# Side-chain replacements in a minibinder against an Actinomadura GerMN domain

The target is a GerMN domain-containing protein from Actinomadura, possibly one domain of it: MTGRDELADREHPPNTLYLVREGRLVPVRRPGVEDDRLLVFRQLRSGPTEEERNRGMTSAVPEALKVGFDEAGVRVDASGERPLPRPALAQLACTVTTLPGVKGIEVADGTPDPPAYTCADFPDLR

The starting design is a 75-residue minibinder: GLAGKVKKVEVIKTGDNTYVRLYDKDGNLLREYTFPASSEVQVFKRSPNDWIDDDAEHYDAVYIIVNNKLYAKIQ

In silico complex, binder last:
Amino acid sequence: MTGRDELADREHPPNTLYLVREGRLVPVRRPGVEDDRLLVFRQLRSGPTEEERNRGMTSAVPEALKVGFDEAGVRVDASGERPLPRPALAQLACTVTTLPGVKGIEVADGTPDPPAYTCADFPDLR
Amino acid sequence: GLAGKVKKVEVIKTGDNTYVRLYDKDGNLLREYTFPASSEVQVFKRSPNDWIDDDAEHYDAVYIIVNNKLYAKIQ
Repeated sequence: MTGRDELADREHPPNTLYLVREGRLVPVRRPGVEDDRLLVFRQLRSGPTEEERNRGMTSAVPEALKVGFDEAGVRVDASGERPLPRPALAQLACTVTTLPGVKGIEVADGTPDPPAYTCADFPDLR
Repeated sequence: GLAGKVKKVEVIKTGDNTYVRLYDKDGNLLREYTFPASSEVQVFKRSPNDWIDDDAEHYDAVYIIVNNKLYAKIQ
């Protein structure tokens, strides 16, 4: 019982995530899946689709990105050696607003008080 | 389930087709899907080991997305 589209449940609300086009955040739609609120981050770290890329979309979010949920929101772990670039922070902070009850992100940096961001912190990219 | 056995995913365009191949840890082919070569196919594997949050979402899944639409959810 493999690969059958009729086993996919009914249409679910799409995921919305933010990419960059011409230096600004733009929302894009991806398929949603029941009961997996982490999928949008897998979609975000995979970058633009071919269609989105043809429309000038880019992404600064690294493919190695890891995220987790806690009661305060979304915690982000960039396991690379460099800090996340500001457009990546903006993409993440604005993408999480599409999730119920999530206001922003915290970036894990090994300290007890990691930096936090909301979508409102990036008006220059809106 | 099947998703828990999947350790490698291959998406490859060859000839007139796009193939999705799912392999276990030993390289055995577990599943293969065939789509037209013109299809844009994305495959995402969910695993408890891929994410920080290990308390709330402890299941394996493979999602196959074809032309930006969900084709299959494998668990």

The site centers on a target helix carrying Leu39, Arg42 and Ser46, which faces binder Phe44. On one side, binder Tyr63, Ile65 and Leu70 meet the target loop running from Pro31 to Asp36. On the other, binder Trp51 and Ile52 reach the target strand around Val67. All structures and effects described here come from structure prediction, and no binding was measured.

Each mutant is compared with the template, the best design up to that point. Replacements always refer to the binder.

## The sheet face and its periphery

The first mutant combines Tyr33→Arg, Phe44→Val and Leu70→Tyr, and is predicted to bind far worse. It cannot be placed reliably on the target. In the template, Phe44 lies against target Leu39, Arg42, Gln43 and Ser46, Leu70 meets target Ala8 and Val33, and Tyr33 has no stable partner. Shrinking one hydrophobic contact while enlarging another may spoil the fit.

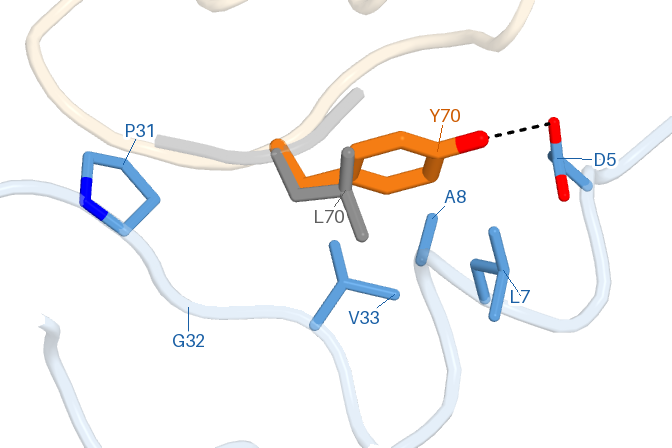
Leu70→Tyr near target Ala8, Pro31 and Val33, with the old side chain gray, the new one orange and target residues blue. Only one of the repeated predictions is pictured each time, with dashes for its possible hydrogen bonds; a bond that most other predictions lack is treated as absent in the text.

Asn28→Lys leaves predicted binding essentially unchanged and is not kept. Neither side chain in this loop engages the target, so the added charge has no evident partner.

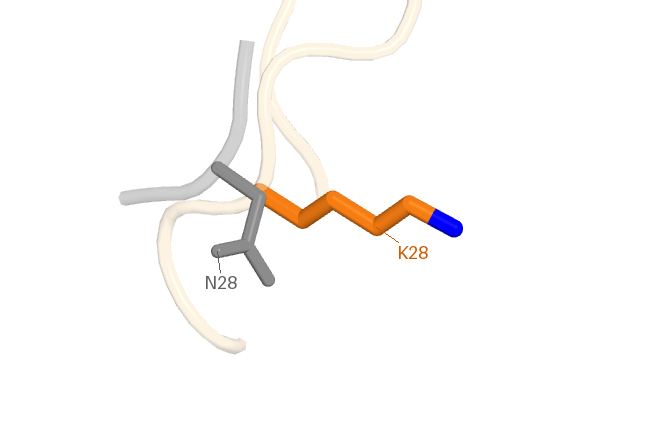
Asn28→Lys, with no target residue close enough to be drawn.

Together, Arg31→Val, Arg46→Tyr and Tyr63→Glu are expected to hurt greatly, and no dependable complex emerges. Arg31 only grazes the target's N-terminus, but Arg46 forms a salt bridge with target Asp36. Tyr63 hydrogen-bonds to the same aspartate while covering target Val33 and Leu39. The mutant removes both partners of Asp36 and probably sets a negative charge beside it.

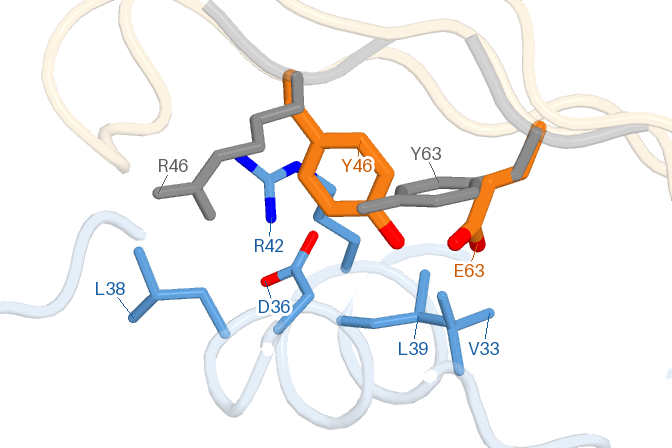
Tyr63→Glu and Arg46→Tyr, laid onto the earlier pose, near target Val33, Asp36, Leu39 and Arg42.

## The loop around position 52 and the nearby strands

With Ile52→Phe, the design is predicted to bind more tightly and becomes the template. Isoleucine touches target Asp77 and pairs its backbone with target Val67. Phenylalanine keeps that pairing and, as the pose shifts, settles among target Leu38, Phe41, Arg42, Arg45, Leu65, Lys66 and Val67. Binder Trp51 gives up Leu38, Arg42 and Arg45.

New polar contacts also link binder Arg46 to the target Asp35 backbone, binder Ser47 to target Arg42, and binder Asp50 to target Arg37. The gain may therefore reflect the whole rearrangement as much as the ring itself.

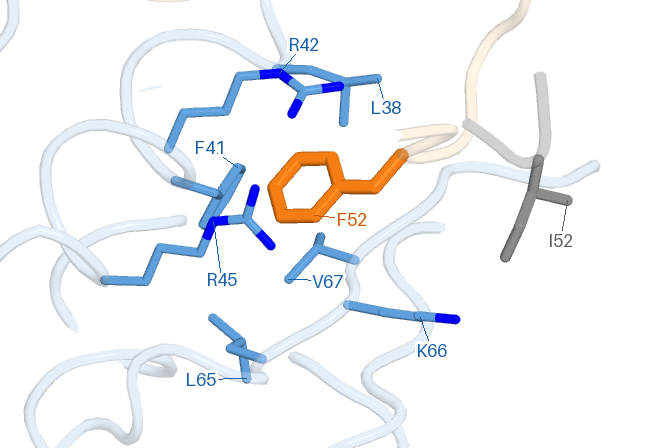
Ile52→Phe among target Leu38, Phe41, Arg42, Arg45 and Val67, with the old binder laid onto the new pose.

A mutant carrying Lys45→Ile, Asp53→Glu and Leu70→Ala is predicted to bind more weakly. Position 45 keeps its backbone hydrogen bond to target Arg42 and adds packing there, while position 53 remains marginal. Alanine 70 touches target Leu7 in place of Ala8 and Val33. Uncovering that valine is a plausible cost, though it is not tested alone.

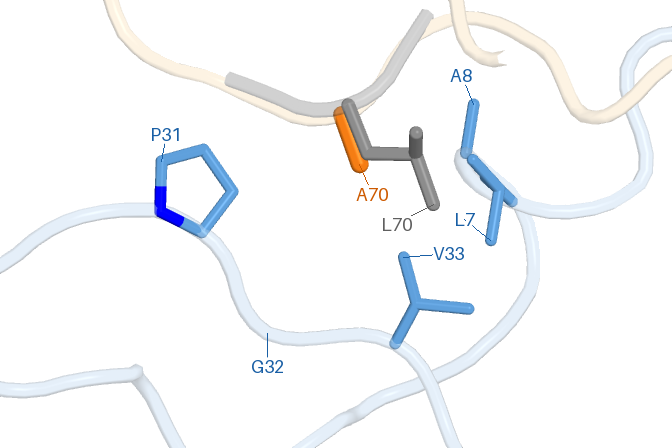
Leu70→Ala beside target Leu7, Ala8 and Val33.

Lys73→Leu makes no appreciable difference to the prediction, and the template stays. Both residues hydrogen-bond to target Glu6 backbone to backbone, which does not require a particular side chain.

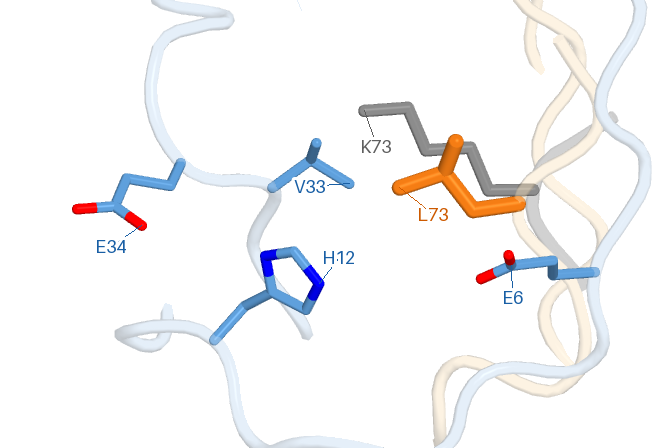
Lys73→Leu near target Glu6, Val33 and Glu34.

The combination of Glu10→Lys, Lys45→Leu and Phe52→Ile is expected to help, and all three pass into the new template. Position 10 stays off the interface, and Leu45 retains the backbone bond to target Arg42. The restored Ile52 contacts target Phe41, Arg42 and Val67, occupying part of the phenylalanine's pocket, while the salt bridge from binder Asp50 to target Arg37 disappears. These contacts do not explain the gain, but the pocket evidently does not require an aromatic ring.

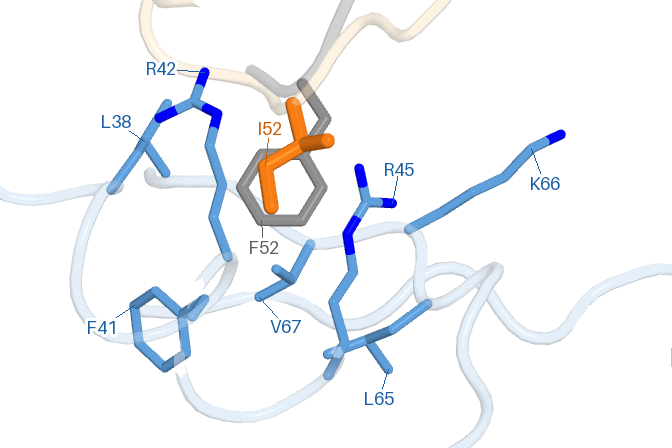
Phe52→Ile beside target Phe41, Arg42 and Val67.

## The C-terminus and strand 3

Predicted binding holds steady with Gln75→Met, which is not adopted. A glancing contact with target Glu6 is lost, and the bridge from binder Asp50 to target Arg37 returns without evident benefit.

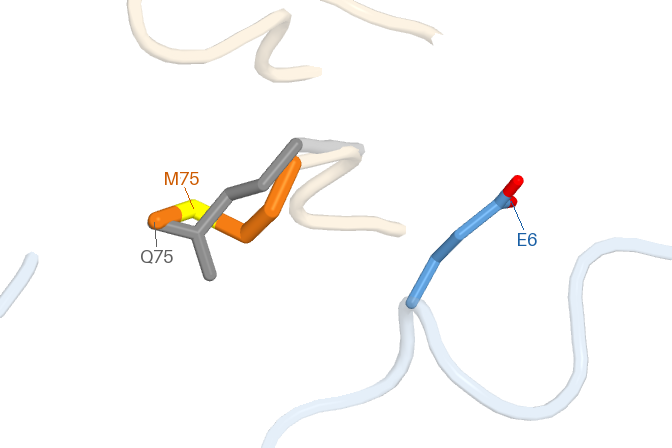
Gln75→Met near target Glu6.

Tyr33→Asn is likewise neutral in the prediction and is set aside. The shorter side chain loses the tyrosine's hydrogen bond to target Asp5, suggesting that this bond contributes little.

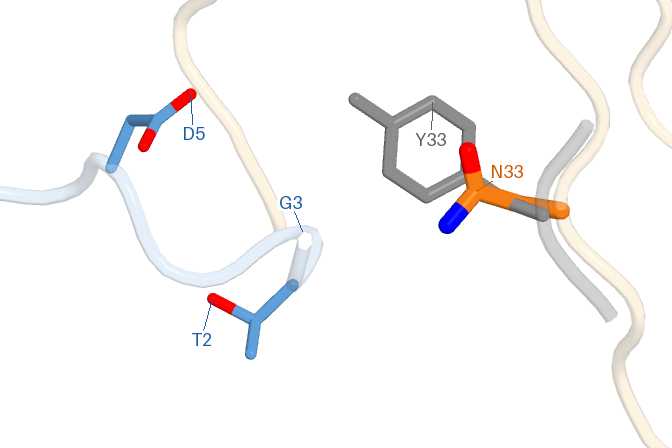
Tyr33→Asn near target Thr2, Gly3 and Asp5.

## Strand 4 and the surrounding loops

The mutant with Phe44→Gln, Ile52→Thr and Asn68→Val is predicted to bind much more weakly. Gln44 hydrogen-bonds to target Ser46 but covers less of the helix, and binder Gln42 loses its own bond to that serine. Thr52 gains hydrogen bonds to the target's Leu65 and Val67 backbone but leaves Phe41. Val68 cannot reproduce the asparagine's bond to the target Arg29 backbone. The new polar contacts apparently fail to repay these losses.

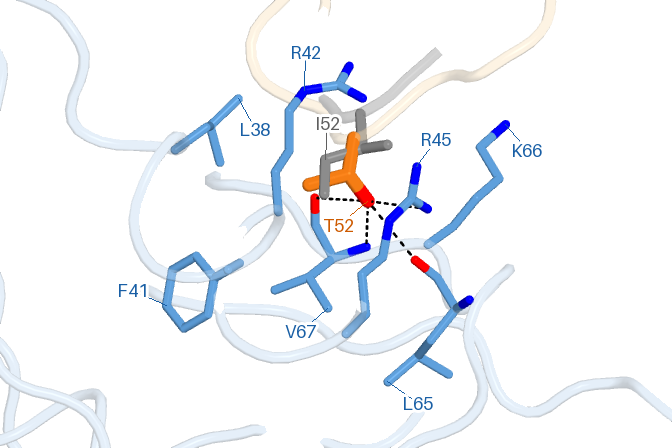
Ile52→Thr near target Phe41, Arg42, Leu65 and Val67.

Phe44→Asp, Asp50→Asn and Asp54→Thr are jointly expected to hurt severely. Asp44 forms a salt bridge with target Arg42 but loses Gln43 and Ser46, and the hydrogen bonds from binder Gln42, Leu45 and Ser47 to the helix vanish. Asn50 preserves backbone pairing with target Phe69, whereas Thr54 forfeits a salt bridge with target Arg45. One new ion pair seems a poor exchange for this network.

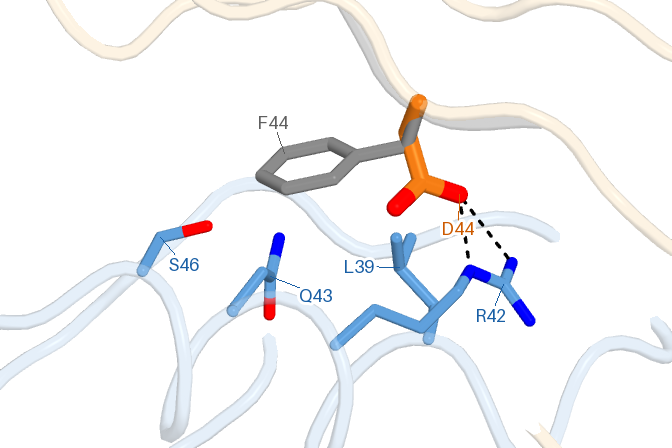
Phe44→Asp against target Leu39, Arg42, Gln43 and Ser46.

Far worse binding is predicted for Glu40→Arg with Ser47→Glu and Asn68→Asp. Arg40 pairs with target Glu51 but abandons the glutamate's packing against target Thr49 and Glu50 and its bond to the Glu50 backbone. Glu47 turns a hydrogen bond with target Arg42 into a salt bridge. Asp68 loses target Arg29 and Arg30 and approaches the like-charged Glu51. The lost backbone bonds and this repulsion may outweigh the added charge pairs.

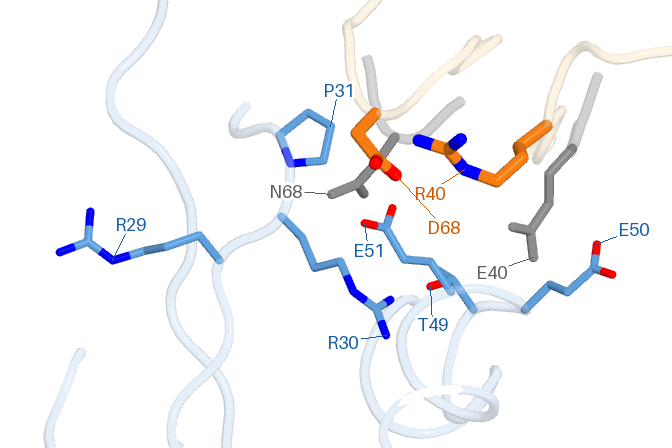
Glu40→Arg and Asn68→Asp near target Arg29, Arg30, Thr49, Glu50 and Glu51.

Introducing Arg31→Asp, Asp54→Asn and Ile65→Arg is also expected to hurt greatly. Position 31 loses a salt bridge with target Asp5, and the bridge from position 54 to target Arg45 becomes a hydrogen bond. Arg65 bonds to the backbone of target Pro31, where isoleucine offered nonpolar packing. The pose shifts, and binder Gln42 and Phe44 both lose target Ser46, so the damage appears to spread beyond the replaced positions.

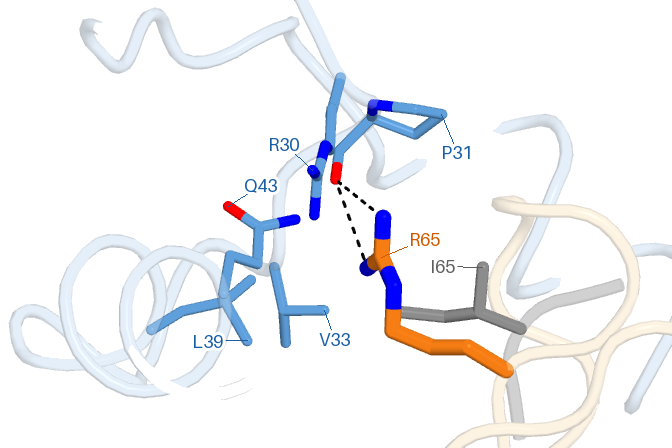
Ile65→Arg near target Arg30, Pro31, Val33 and Leu39.

A mutant bearing Pro36→Trp, Arg46→Phe and Trp51→Phe is predicted to bind worse. Position 36 remains clear of the target. Phe46 still touches target Asp36 but can neither pair with its charge nor bond to the Asp35 backbone. Trp51 spans target Lys66, Val67, Gly68, Arg75 and Asp77, whereas the smaller ring only skims that region. Either loss could account for the decline.

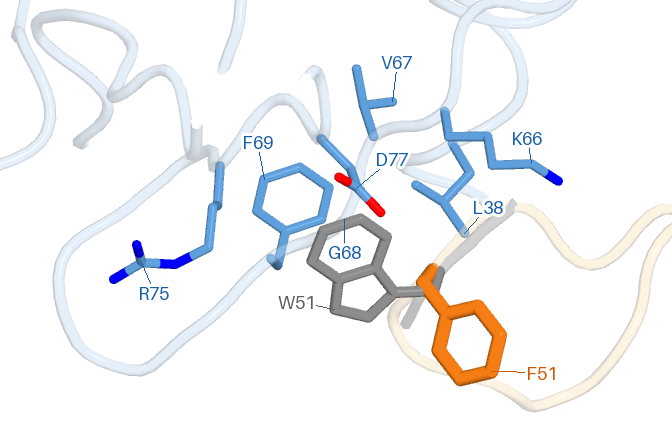
Trp51→Phe near target Lys66, Val67, Gly68, Arg75 and Asp77.

## Strands 3 to 6

Lys69→Arg is predicted to bind about as well as the template, which is retained. A faint contact with target Pro31 gives way to a salt bridge with target Asp9, probably too exposed to water to add much.

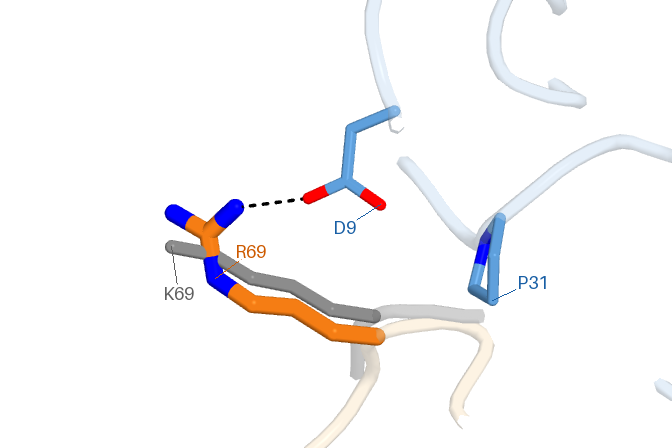
Lys69→Arg near target Asp9 and Pro31.

No real change is expected from Tyr33→Phe, Phe35→Thr and Tyr71→Phe, and none is kept. The hydrogen bond to target Asp5 again proves dispensable in the model. Position 35 has no stable partner with either side chain, and position 71 only brushes the target around Leu7.

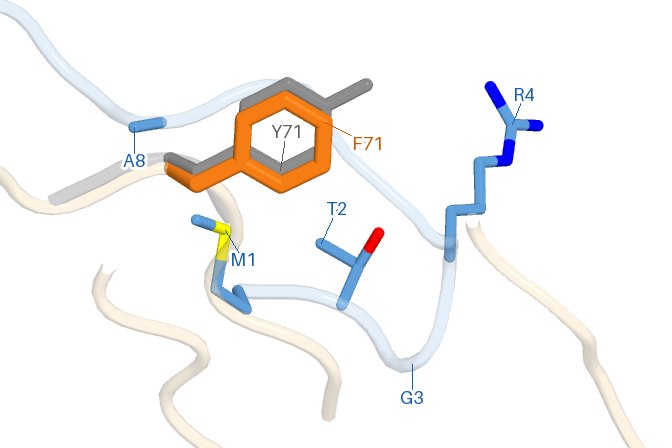
Tyr71→Phe near target Arg4 and Ala8.

With Phe35→Trp, Ile65→Leu and Lys73→Tyr, the design is predicted to bind far more weakly. Trp35 reaches target Arg4 and Leu7, and Leu65 keeps target Pro31, but Tyr73 loses target Val33 and the backbone bond to Glu6. Binder Asn68 also releases target Arg29 and Arg30, and binder Phe44 loses target Ser46. New packing near the target's N-terminus seems to come at the expense of more useful contacts.

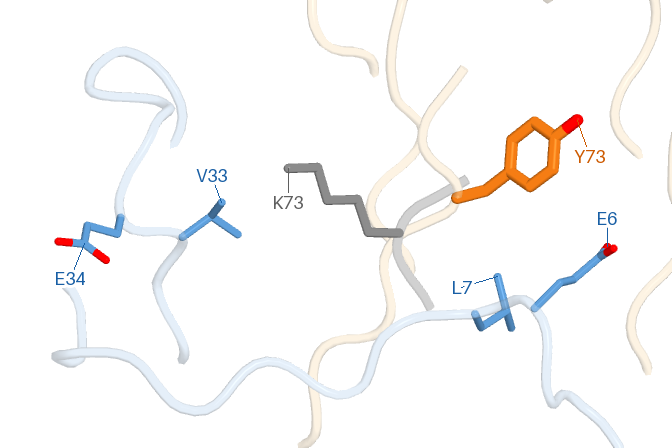
Lys73→Tyr near target Glu6, Leu7 and Val33.

Phe44→Glu on its own is expected to hurt. Glutamate still touches target Leu39 and Arg42 and hydrogen-bonds to Ser46, but it loses Gln43, and binder Gln42 no longer bonds to Ser46. This isolated replacement suggests that the helix prefers a broad nonpolar ring, consistent with the mutants containing valine, glutamine or aspartate here.

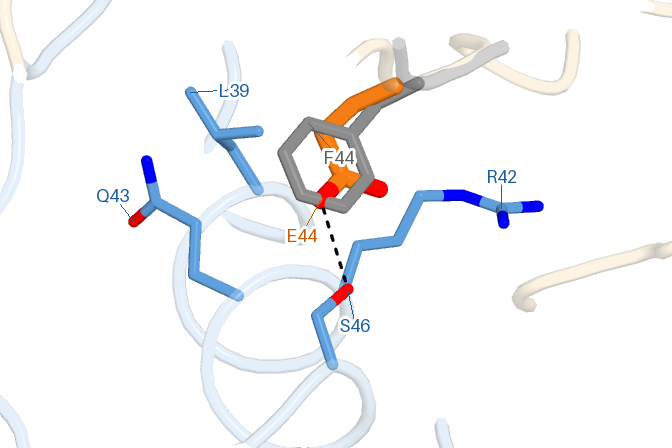
Phe44→Glu against target Leu39, Arg42, Gln43 and Ser46.

Glu32→Leu, Leu70→Asn and Ile74→Val together are predicted to bind much worse. Positions 32 and 74 have little or no contact with the target. Asn70 leaves target Val33 and only grazes Asp9 and Arg10, while binder Tyr63 loses target Asp36 and Leu39. Leu70 may help hold this hydrophobic cluster together, although changes to the binder's own fold could also contribute.

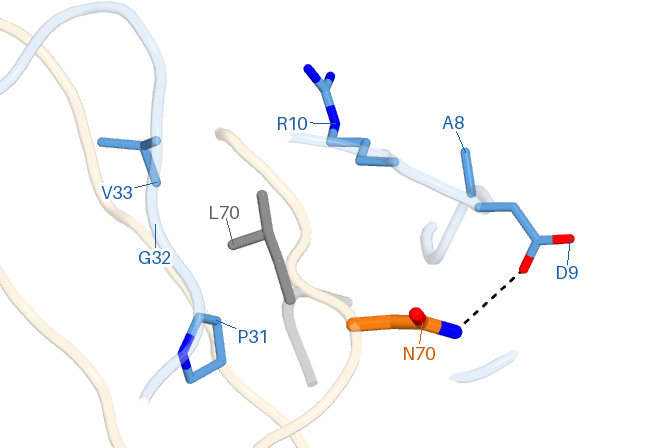
Leu70→Asn near target Asp9, Arg10 and Val33.

## The resulting interface

The best design is the template formed by Glu10→Lys, Lys45→Leu and Phe52→Ile: GLAGKVKKVKVIKTGDNTYVRLYDKDGNLLREYTFPASSEVQVFLRSPNDWIDDDAEHYDAVYIIVNNKLYAKIQ

Because position 52 returns to isoleucine, it differs from the start only by Glu10→Lys and Lys45→Leu. It is predicted to bind far better, with a confidently modelled interface. Neither replacement is tested alone, and neither makes a stable side-chain contact with the target, so their effect may be indirect.

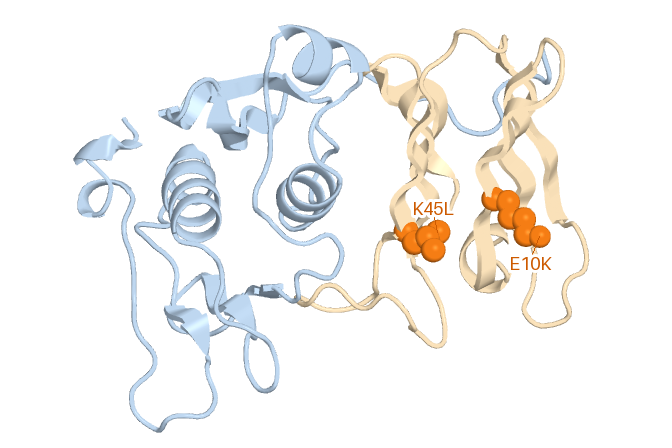
The final complex, with the target pale blue, the binder pale orange and side chains that differ from the start as orange spheres.

## What the target favors

The predictions favor a hydrophobic center on the binder: Phe44 against the target helix, isoleucine or phenylalanine at 52 beside target Phe41 and Val67, and the large ring of Trp51 over the adjacent target strand. Tyr63, Ile65 and Leu70 supply nonpolar cover for target Leu39, Pro31 and Val33.

Around this center, they favor binder Arg46 and Tyr63 as partners for target Asp36, an acid at 54 for target Arg45, and Glu40 and Asn68 to hydrogen-bond with the target backbone. Backbone pairing from binder positions 50, 52 and 73 completes the interface. Most of these preferences are inferred from combined replacements, with positions 44 and 52 the most directly tested.

Binder positions 28, 33, 69 and 75, and leucine at 73, tolerate the neutral replacements described without predicted gain. The changes to avoid are polar or smaller side chains at the hydrophobic contacts, acids facing target Asp36 or Glu51, and new salt bridges obtained by giving up packing or backbone hydrogen bonds.